A minibinder against a Microbacterium HAD family hydrolase

The target is a HAD family hydrolase from Microbacterium: MELFKGVVFDCDGVLVDTEPLSMQVTQKAIAALGWHPPIAEMYQLFLGCSKEYLQEVVEDKTGLKLERDWLASYRAFRNDLFRRELKEIPGISFALERIDLPIALASNSSHAHIKLALEIVGLYPTFQQHISSAEDVPRGKPAPDVYLHAARQLGLEPAECIAIDDSRAGVRSAMAAGMHVLAYETSLAPQGSFADLDVKTFNDMRDLPGLVSDLNHVRTKSHSHARSSVNT

The starting binder has 83 residues: GEGITEELARQYRELLRNRDDEDNLRRARAMRRKINRLKREARRMSDPQERAKLLEDAAFFESMANKMIERARERLRERRRRR

In silico complex, binder last:
Amino acid sequence: MELFKGVVFDCDGVLVDTEPLSMQVTQKAIAALGWHPPIAEMYQLFLGCSKEYLQEVVEDKTGLKLERDWLASYRAFRNDLFRRELKEIPGISFALERIDLPIALASNSSHAHIKLALEIVGLYPTFQQHISSAEDVPRGKPAPDVYLHAARQLGLEPAECIAIDDSRAGVRSAMAAGMHVLAYETSLAPQGSFADLDVKTFNDMRDLPGLVSDLNHVRTKSHSHARSSVNT
Amino acid sequence: GEGITEELARQYRELLRNRDDEDNLRRARAMRRKINRLKREARRMSDPQERAKLLEDAAFFESMANKMIERARERLRERRRRR
């Protein structure tokens, strides 16, 4: 009997490679406000930061007062950019084809964003019956709510689920839900982004099926009485 | 002068600084009309790279102008309700 019976995936940065395109749109938006940082500076300043922090920095740099949801003005443009350029995260389709456990999705993004992004990359049919969004729950990540919702959609206890997330907020959310977490390190994130968290990391989605399988084999070996290296 | 992309960015910044909601609605609508004319002219350009870039910039500023119109209308409705 497998100890882990399902896998719950984050969406942005795990299934779909939205961050580089969203950063380009943000760069274009702040250029229209009169500030022109190169893309490398954009990543240094804003990767992993809240929308509130971004707005504060932009207002300071430009001297302008912005509406709370000022980036919503660019949603249509961003969506068209996604339709032209959005790709899946490298290796995710390879991994999904080789994971035999039930899967679900847990995201801070809206259902509309999730559906659009997954449709563009061809992954919507794979997840459509088990999508959990922050829209479905009182609190988004880092609160556990969205991961708890995903476990309920699978009919599983959180302790029976493996969670895959690429953000500190998402990793903390899944940990708070009581799931086993594998943290995905993207090339965009600094080395050691999860060093203060007690989680296993990986940086290649093609390794994910083996990592999932190893978790069940390690638990199976412990349950059937340990075999030392000398026992084999 | 300045290029059309720079002119649109300047007009946008002027809208952000202006606190007169009725004037902003008028100016954002005028900006949208100018963008629509620009899109029609861009479609007739012979250089496909220049055409694509101009249409991309037009779509970007169109999205912004539409939101500015929406927000100005909302603020005008809010002011009437508070009366």

The site combines two helical stretches of the target with neighbouring loops. Target Ala29, Ala32, Leu33, Leu64, Tyr74 and Phe77 offer a largely nonpolar surface, accompanied by the charges of Lys28 and Glu67, and the binder meets it with its first and third helices. All structures and binding outcomes here are computed, not measured, and may be mistaken. Each candidate is made from the best design so far, called the template, and is compared with it.

The first candidate changes binder arginine 17 to valine, at a first-helix position that rests against target Leu64. Its predicted engagement with the target fades. The variant cannot be placed on the target with confidence, but a plausible explanation is that short, branched valine lacks the reach of arginine and suits a helix less well.

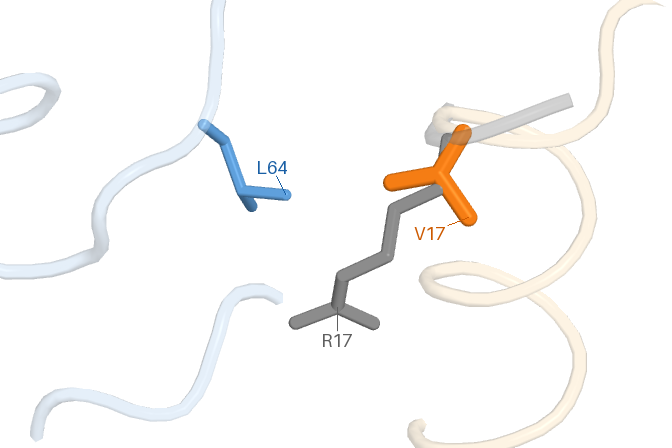
Arginine 17 to valine beside target Leu64, with the old side chain gray, the new one orange and target residues blue. Dashes in these pictures mark polar contacts in a single prediction; a bond that most other predictions lack is treated as absent in the text.

In the binder's third helix, methionine 64 to lysine replaces a side chain that only grazes target Ser73 and Tyr74. Relative to the template, this candidate is expected to bind worse. No reliable arrangement emerges, though a charge may be costly so near the target's aromatic ring.

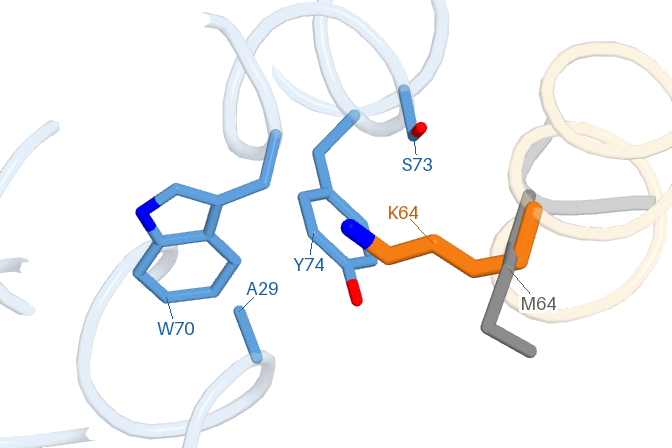
Methionine 64 to lysine, overlaid on the template's pose, with target Ala29, Trp70, Ser73 and Tyr74.

Glutamate 56 to aspartate shortens a third-helix residue that forms a salt bridge with target Lys28 and lies against Phe77. The swap leaves the binder's modelled hold far tighter, and this candidate becomes the template. Asp56 keeps both contacts and adds a salt bridge to target Arg84. Removing one methylene group apparently places the carboxylate where it can serve both positive partners, with less flexibility to surrender on binding.

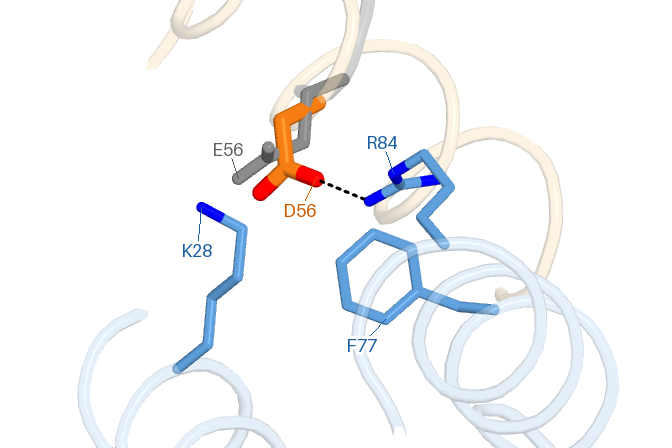
Glutamate 56 to aspartate, with target Lys28, Phe77 and Arg84.

On this template, binder Met64 sits against target Ser73 and Tyr74, and the next swap is methionine 64 to phenylalanine. The candidate is predicted to be a weaker binder and is set aside. The ring only brushes those residues, which suggests that flexible methionine fits the present surroundings more easily.

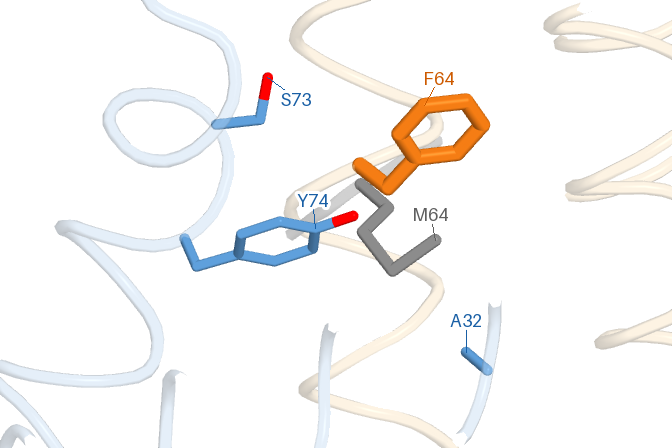
Methionine 64 to phenylalanine, with target Ala32, Ser73 and Tyr74.

Phenylalanine 60 to methionine alters a third-helix residue nestled among target Lys28, Ala29, Ala32, Tyr74 and Phe77. In the prediction, it renders the binder far less potent at binding. The complex has no dependable geometry. A broad, rigid ring probably spans the two target helices in a way that a slender chain cannot.

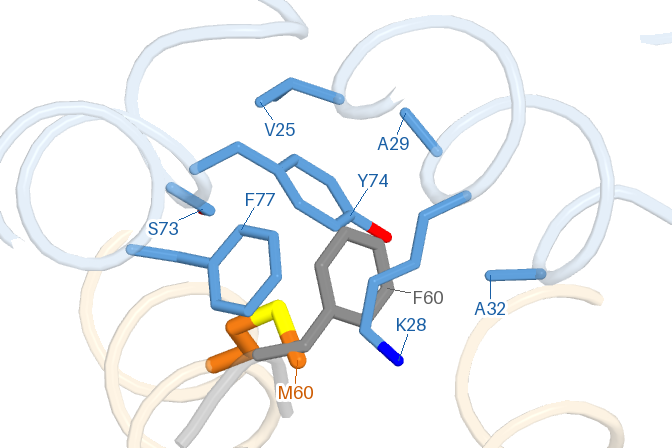
Phenylalanine 60 to methionine, with target Lys28, Ala29, Ala32, Tyr74 and Phe77.

Tyrosine 12 to arginine replaces a first-helix ring that touches target Leu33 and hydrogen-bonds to Tyr74. Computed engagement falls sharply, and the binder's placement becomes uncertain. The likely difficulty is that a strongly hydrated, charged group now faces a mostly nonpolar patch.

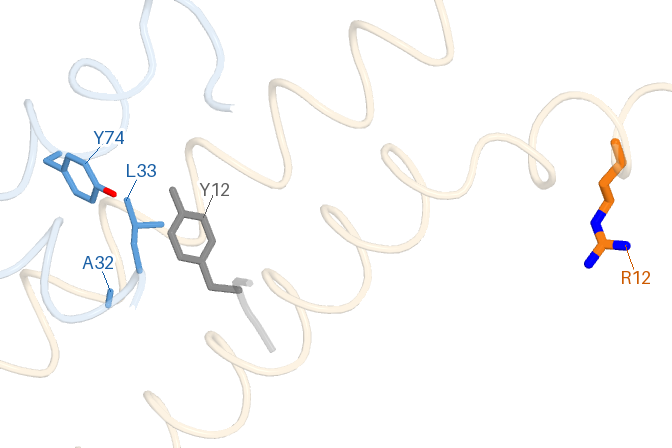
Tyrosine 12 to arginine, overlaid on the template's pose, with target Ala32, Leu33 and Tyr74.

Farther along the third helix, arginine 75 to tyrosine changes a salt-bridge partner of target Glu67. This candidate is predicted to bind less well than the template. Tyr75 finds no lasting contact, and hydrogen bonds from binder Ser63 and Arg71 to the target backbone, at Ser73 and Asp69 respectively, also disappear. The charge pair may therefore steady a whole length of helix.

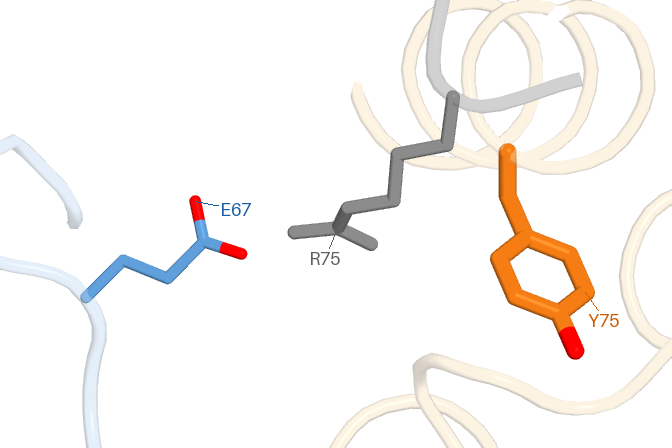
Arginine 75 to tyrosine, with target Glu67.

One candidate combines alanine 59 to isoleucine with phenylalanine 60 to tryptophan. Binder Ala59 touches target Phe77, while Phe60 lies between the target helices. Together the swaps leave the predicted hold much looser, with no trustworthy pose. Two larger side chains may crowd a close fit, although neither can be blamed individually.

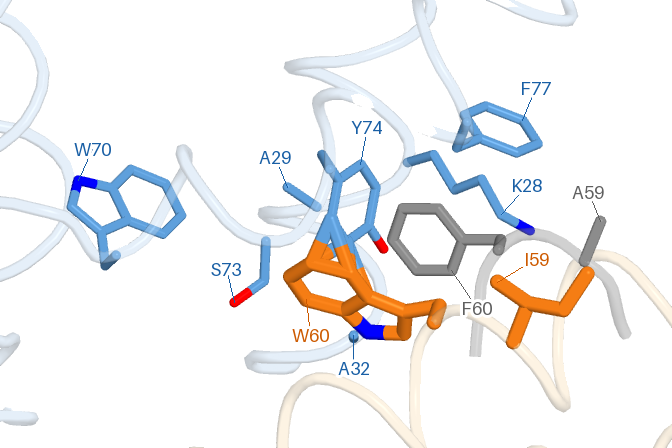
Alanine 59 to isoleucine and phenylalanine 60 to tryptophan, with target Lys28, Ala32, Tyr74 and Phe77.

Arginine 13 to glutamine concerns a first-helix residue that hydrogen-bonds to the backbone of target Ala32 and lies along Leu33 and Leu64. As modelled, the variant is a far weaker binder than the template. Its contacts cannot be assigned reliably. Glutamine can also donate hydrogen bonds, but it may be too short to reach the backbone while covering both leucines.

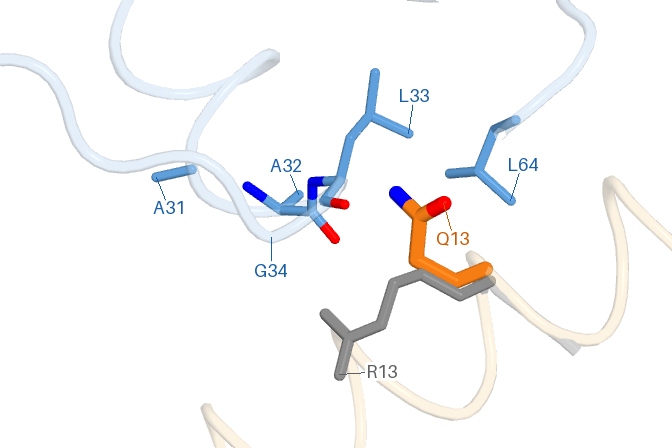
Arginine 13 to glutamine, overlaid on the template's pose, with target Ala32, Leu33 and Leu64.

Leucine 16 to valine comes paired with phenylalanine 60 to serine. Binder Leu16, in the first helix, skims target Leu33, Leu64 and Leu66, whereas Phe60 presses against both target helices. The pair is expected to make binding far less potent, and no convincing complex results. Small, polar serine presumably leaves the ring's space unfilled, but the valine's share in the loss is unknown.

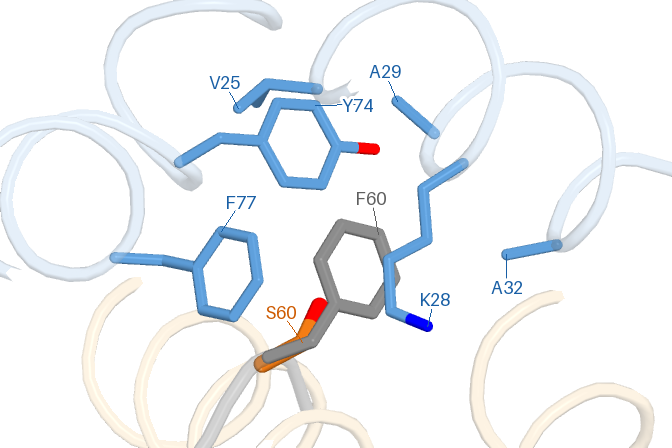
Phenylalanine 60 to serine, overlaid on the template's pose, with target Lys28, Ala32, Tyr74 and Phe77.

Arginine 71 to histidine changes a third-helix residue that leans on target Glu67, forms a salt bridge with Asp69, and hydrogen-bonds to Ser73 and the Asp69 backbone. Engagement is predicted to weaken. His71 still touches Glu67 and hydrogen-bonds to Asp69, but the salt bridge and the Ser73 bond are gone, as is the bond from binder Ser63 to the target backbone. A shorter, mostly neutral side chain seems unable to sustain this network.

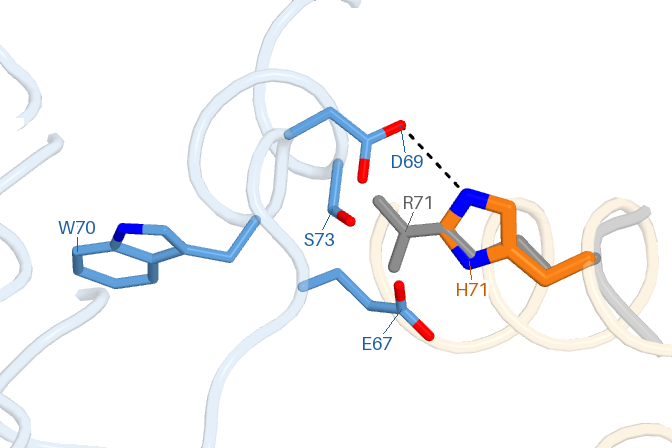
Arginine 71 to histidine, with target Glu67, Asp69, Trp70 and Ser73.

Lysine 67 to aspartate reverses the charge of a third-helix residue resting on target Ser73. Relative to the template, the candidate is computed to bind far better, and it becomes the new template. Asp67 keeps that contact and adds a hydrogen bond to Ser73, while binder Ser63 comes against target Phe77. A short hydrogen-bond acceptor probably suits the target serine and lets the helix settle closer.

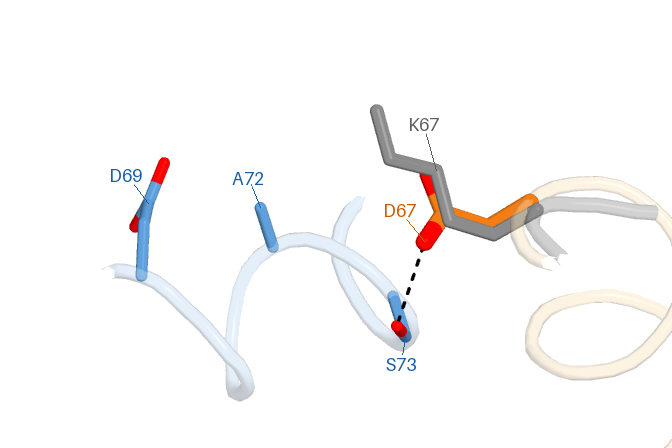
Lysine 67 to aspartate, with target Asp69, Ala72 and Ser73.

Binder Arg71 now forms a salt bridge with target Glu67 and a hydrogen bond to the Asp69 backbone. Changing arginine 71 to tryptophan leaves the modelled grip far looser, and the binder finds no well-defined position. Like histidine, tryptophan lacks arginine's flexible reach and dependable positive charge, which this acidic loop appears to favor.

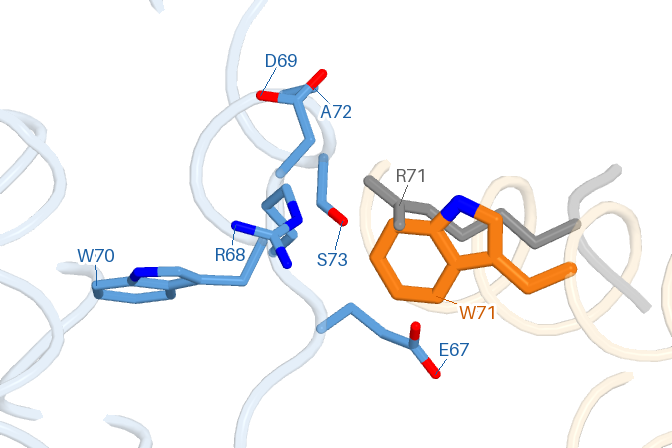
Arginine 71 to tryptophan, with target Glu67, Asp69 and Ser73.

Another candidate joins leucine 16 to isoleucine with methionine 64 to phenylalanine. Binder Leu16 makes only glancing contact with target Leu33, Leu64 and Leu66, and Met64 lies on target Tyr74. The variant is predicted to be a stronger binder, and both swaps enter the template. Ile16 settles against Leu66 and Phe64 stays on Tyr74, while binder Ala9 loses contact with target Ala32. The firmer loop contact may explain the gain, since Phe64 alone was unfavorable earlier. That was a different template, however, and Ile16 has not been isolated, so the credit belongs to the pair.

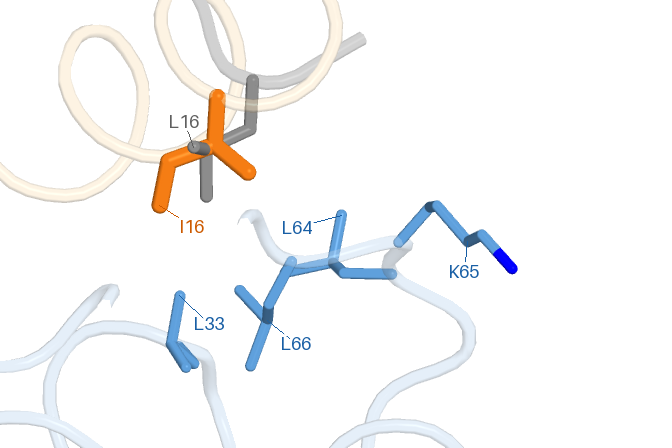
Leucine 16 to isoleucine, with target Leu33, Leu64, Lys65 and Leu66.

Phenylalanine 60 to methionine returns on this template, where the binder's ring still meets target Lys28, Ala29, Ala32, Tyr74 and Phe77. The swap lowers predicted binding potency, though less severely than before. Met60 retains Lys28, Tyr74 and Phe77 but misses both alanines, supporting the idea that the ring's breadth matters.

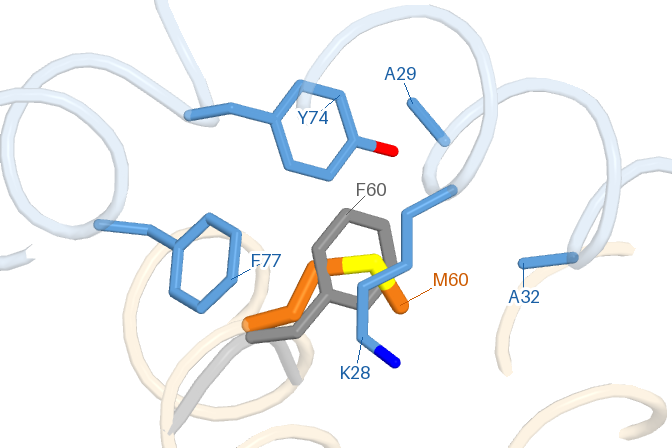
Phenylalanine 60 to methionine, among target Lys28, Ala29, Ala32, Tyr74 and Phe77.

Arginine 17 to lysine and phenylalanine 61 to serine together alter binder residues that touch target Leu64 and Ala32, respectively. Modelled engagement fades greatly. Lys17 still reaches Leu64, but Ser61 has no stable partner, and binder Phe60 also loses Ala32. Reduced nonpolar cover over that alanine is a reasonable explanation, although the two swaps are not tested separately.

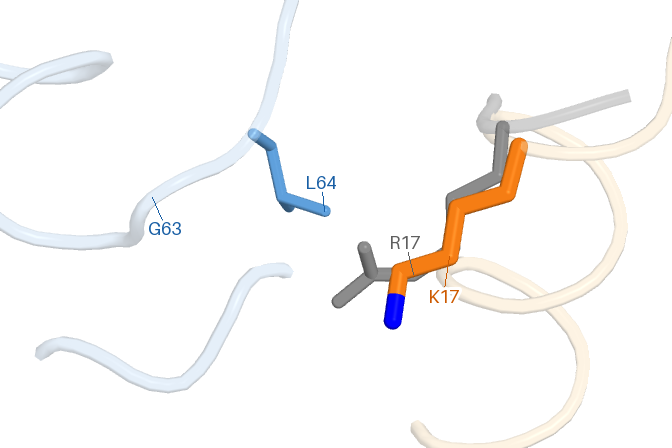
Arginine 17 to lysine, with target Gly63 and Leu64.

Arginine 19 to lysine falls in a binder loop that just brushes target Lys65. The candidate is expected to bind about as well as the template, which stays unchanged. Lys19 makes the same faint contact, so exchanging one positive side chain for another seems to matter little at this edge.

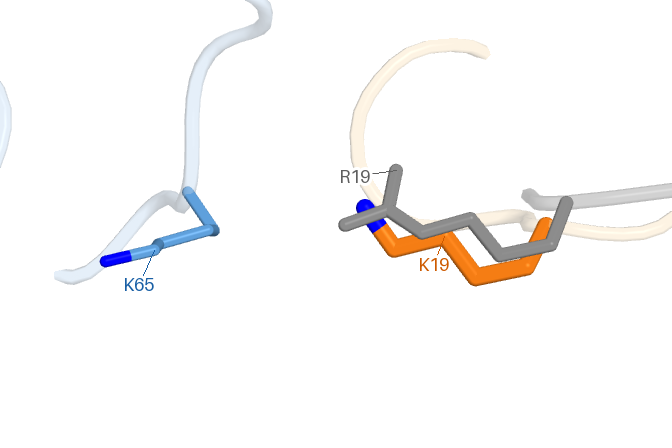
Arginine 19 to lysine, with target Lys65.

Tyrosine 12 to leucine replaces a binder ring that now lies against target Ala32, Leu33 and Tyr74 and hydrogen-bonds to Tyr74. The swap leaves the predicted hold tighter and is kept. Leu12 touches Ala32 and Tyr74, giving up Leu33 and the hydrogen bond. Elsewhere, binder Phe64 gains a backbone-to-backbone hydrogen bond with target Ser73, and binder Phe61 leaves Ala32. A compact nonpolar residue may let the binder reseat itself, which suggests that arginine's earlier difficulty lay in its charge or shape more than in the missing hydroxyl.

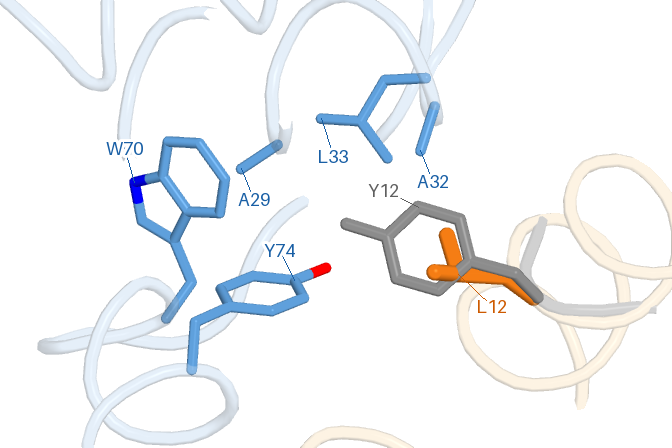
Tyrosine 12 to leucine, with target Ala32, Leu33 and Tyr74.

This candidate is the best design overall. It carries Leu12, Ile16, Asp56, Phe64 and Asp67, has a confidently modelled interface, and is predicted to bind far better than the starting binder. Its sequence is: GEGITEELARQLRELIRNRDDEDNLRRARAMRRKINRLKREARRMSDPQERAKLLDDAAFFESFANDMIERARERLRERRRRR

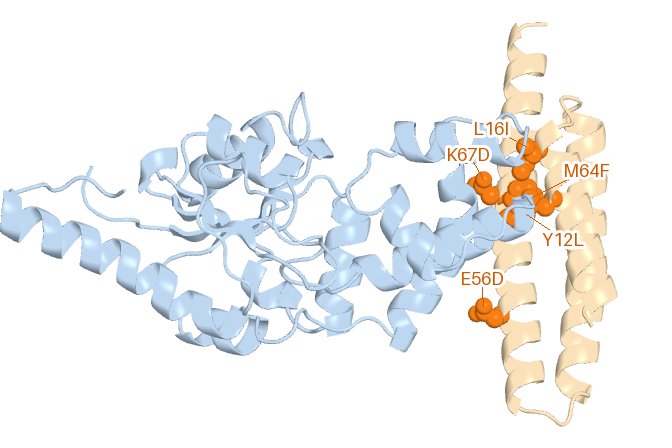
The whole final complex, with the target pale blue, the binder pale orange and side chains that differ from the start as orange spheres.

For this target, the predictions favor a closely fitted nonpolar centre. Binder Phe60 spans the two target helices, with Ala59 beside target Phe77 and Leu12 against target Ala32 and Tyr74. Binder Ile16 and Phe64 are favored as a pair, meeting target Leu66 and Tyr74.

Around that centre, side-chain length appears to matter along with charge. The largest predicted gains come from short aspartates, at binder position 56 between target Lys28 and Arg84, and at position 67 beside target Ser73. Long arginines are preferred at binder positions 13 and 17, over the target's leucines, and at 71 and 75, facing target Glu67.

The predictions argue against positive charge at binder positions 12 and 64, aromatic replacements at 71 and 75, shorter side chains at 13 and 17, and methionine at 60. On the less direct evidence of paired swaps, they also discourage extra bulk at 59 and 60, and serine in place of the rings at 60 or 61.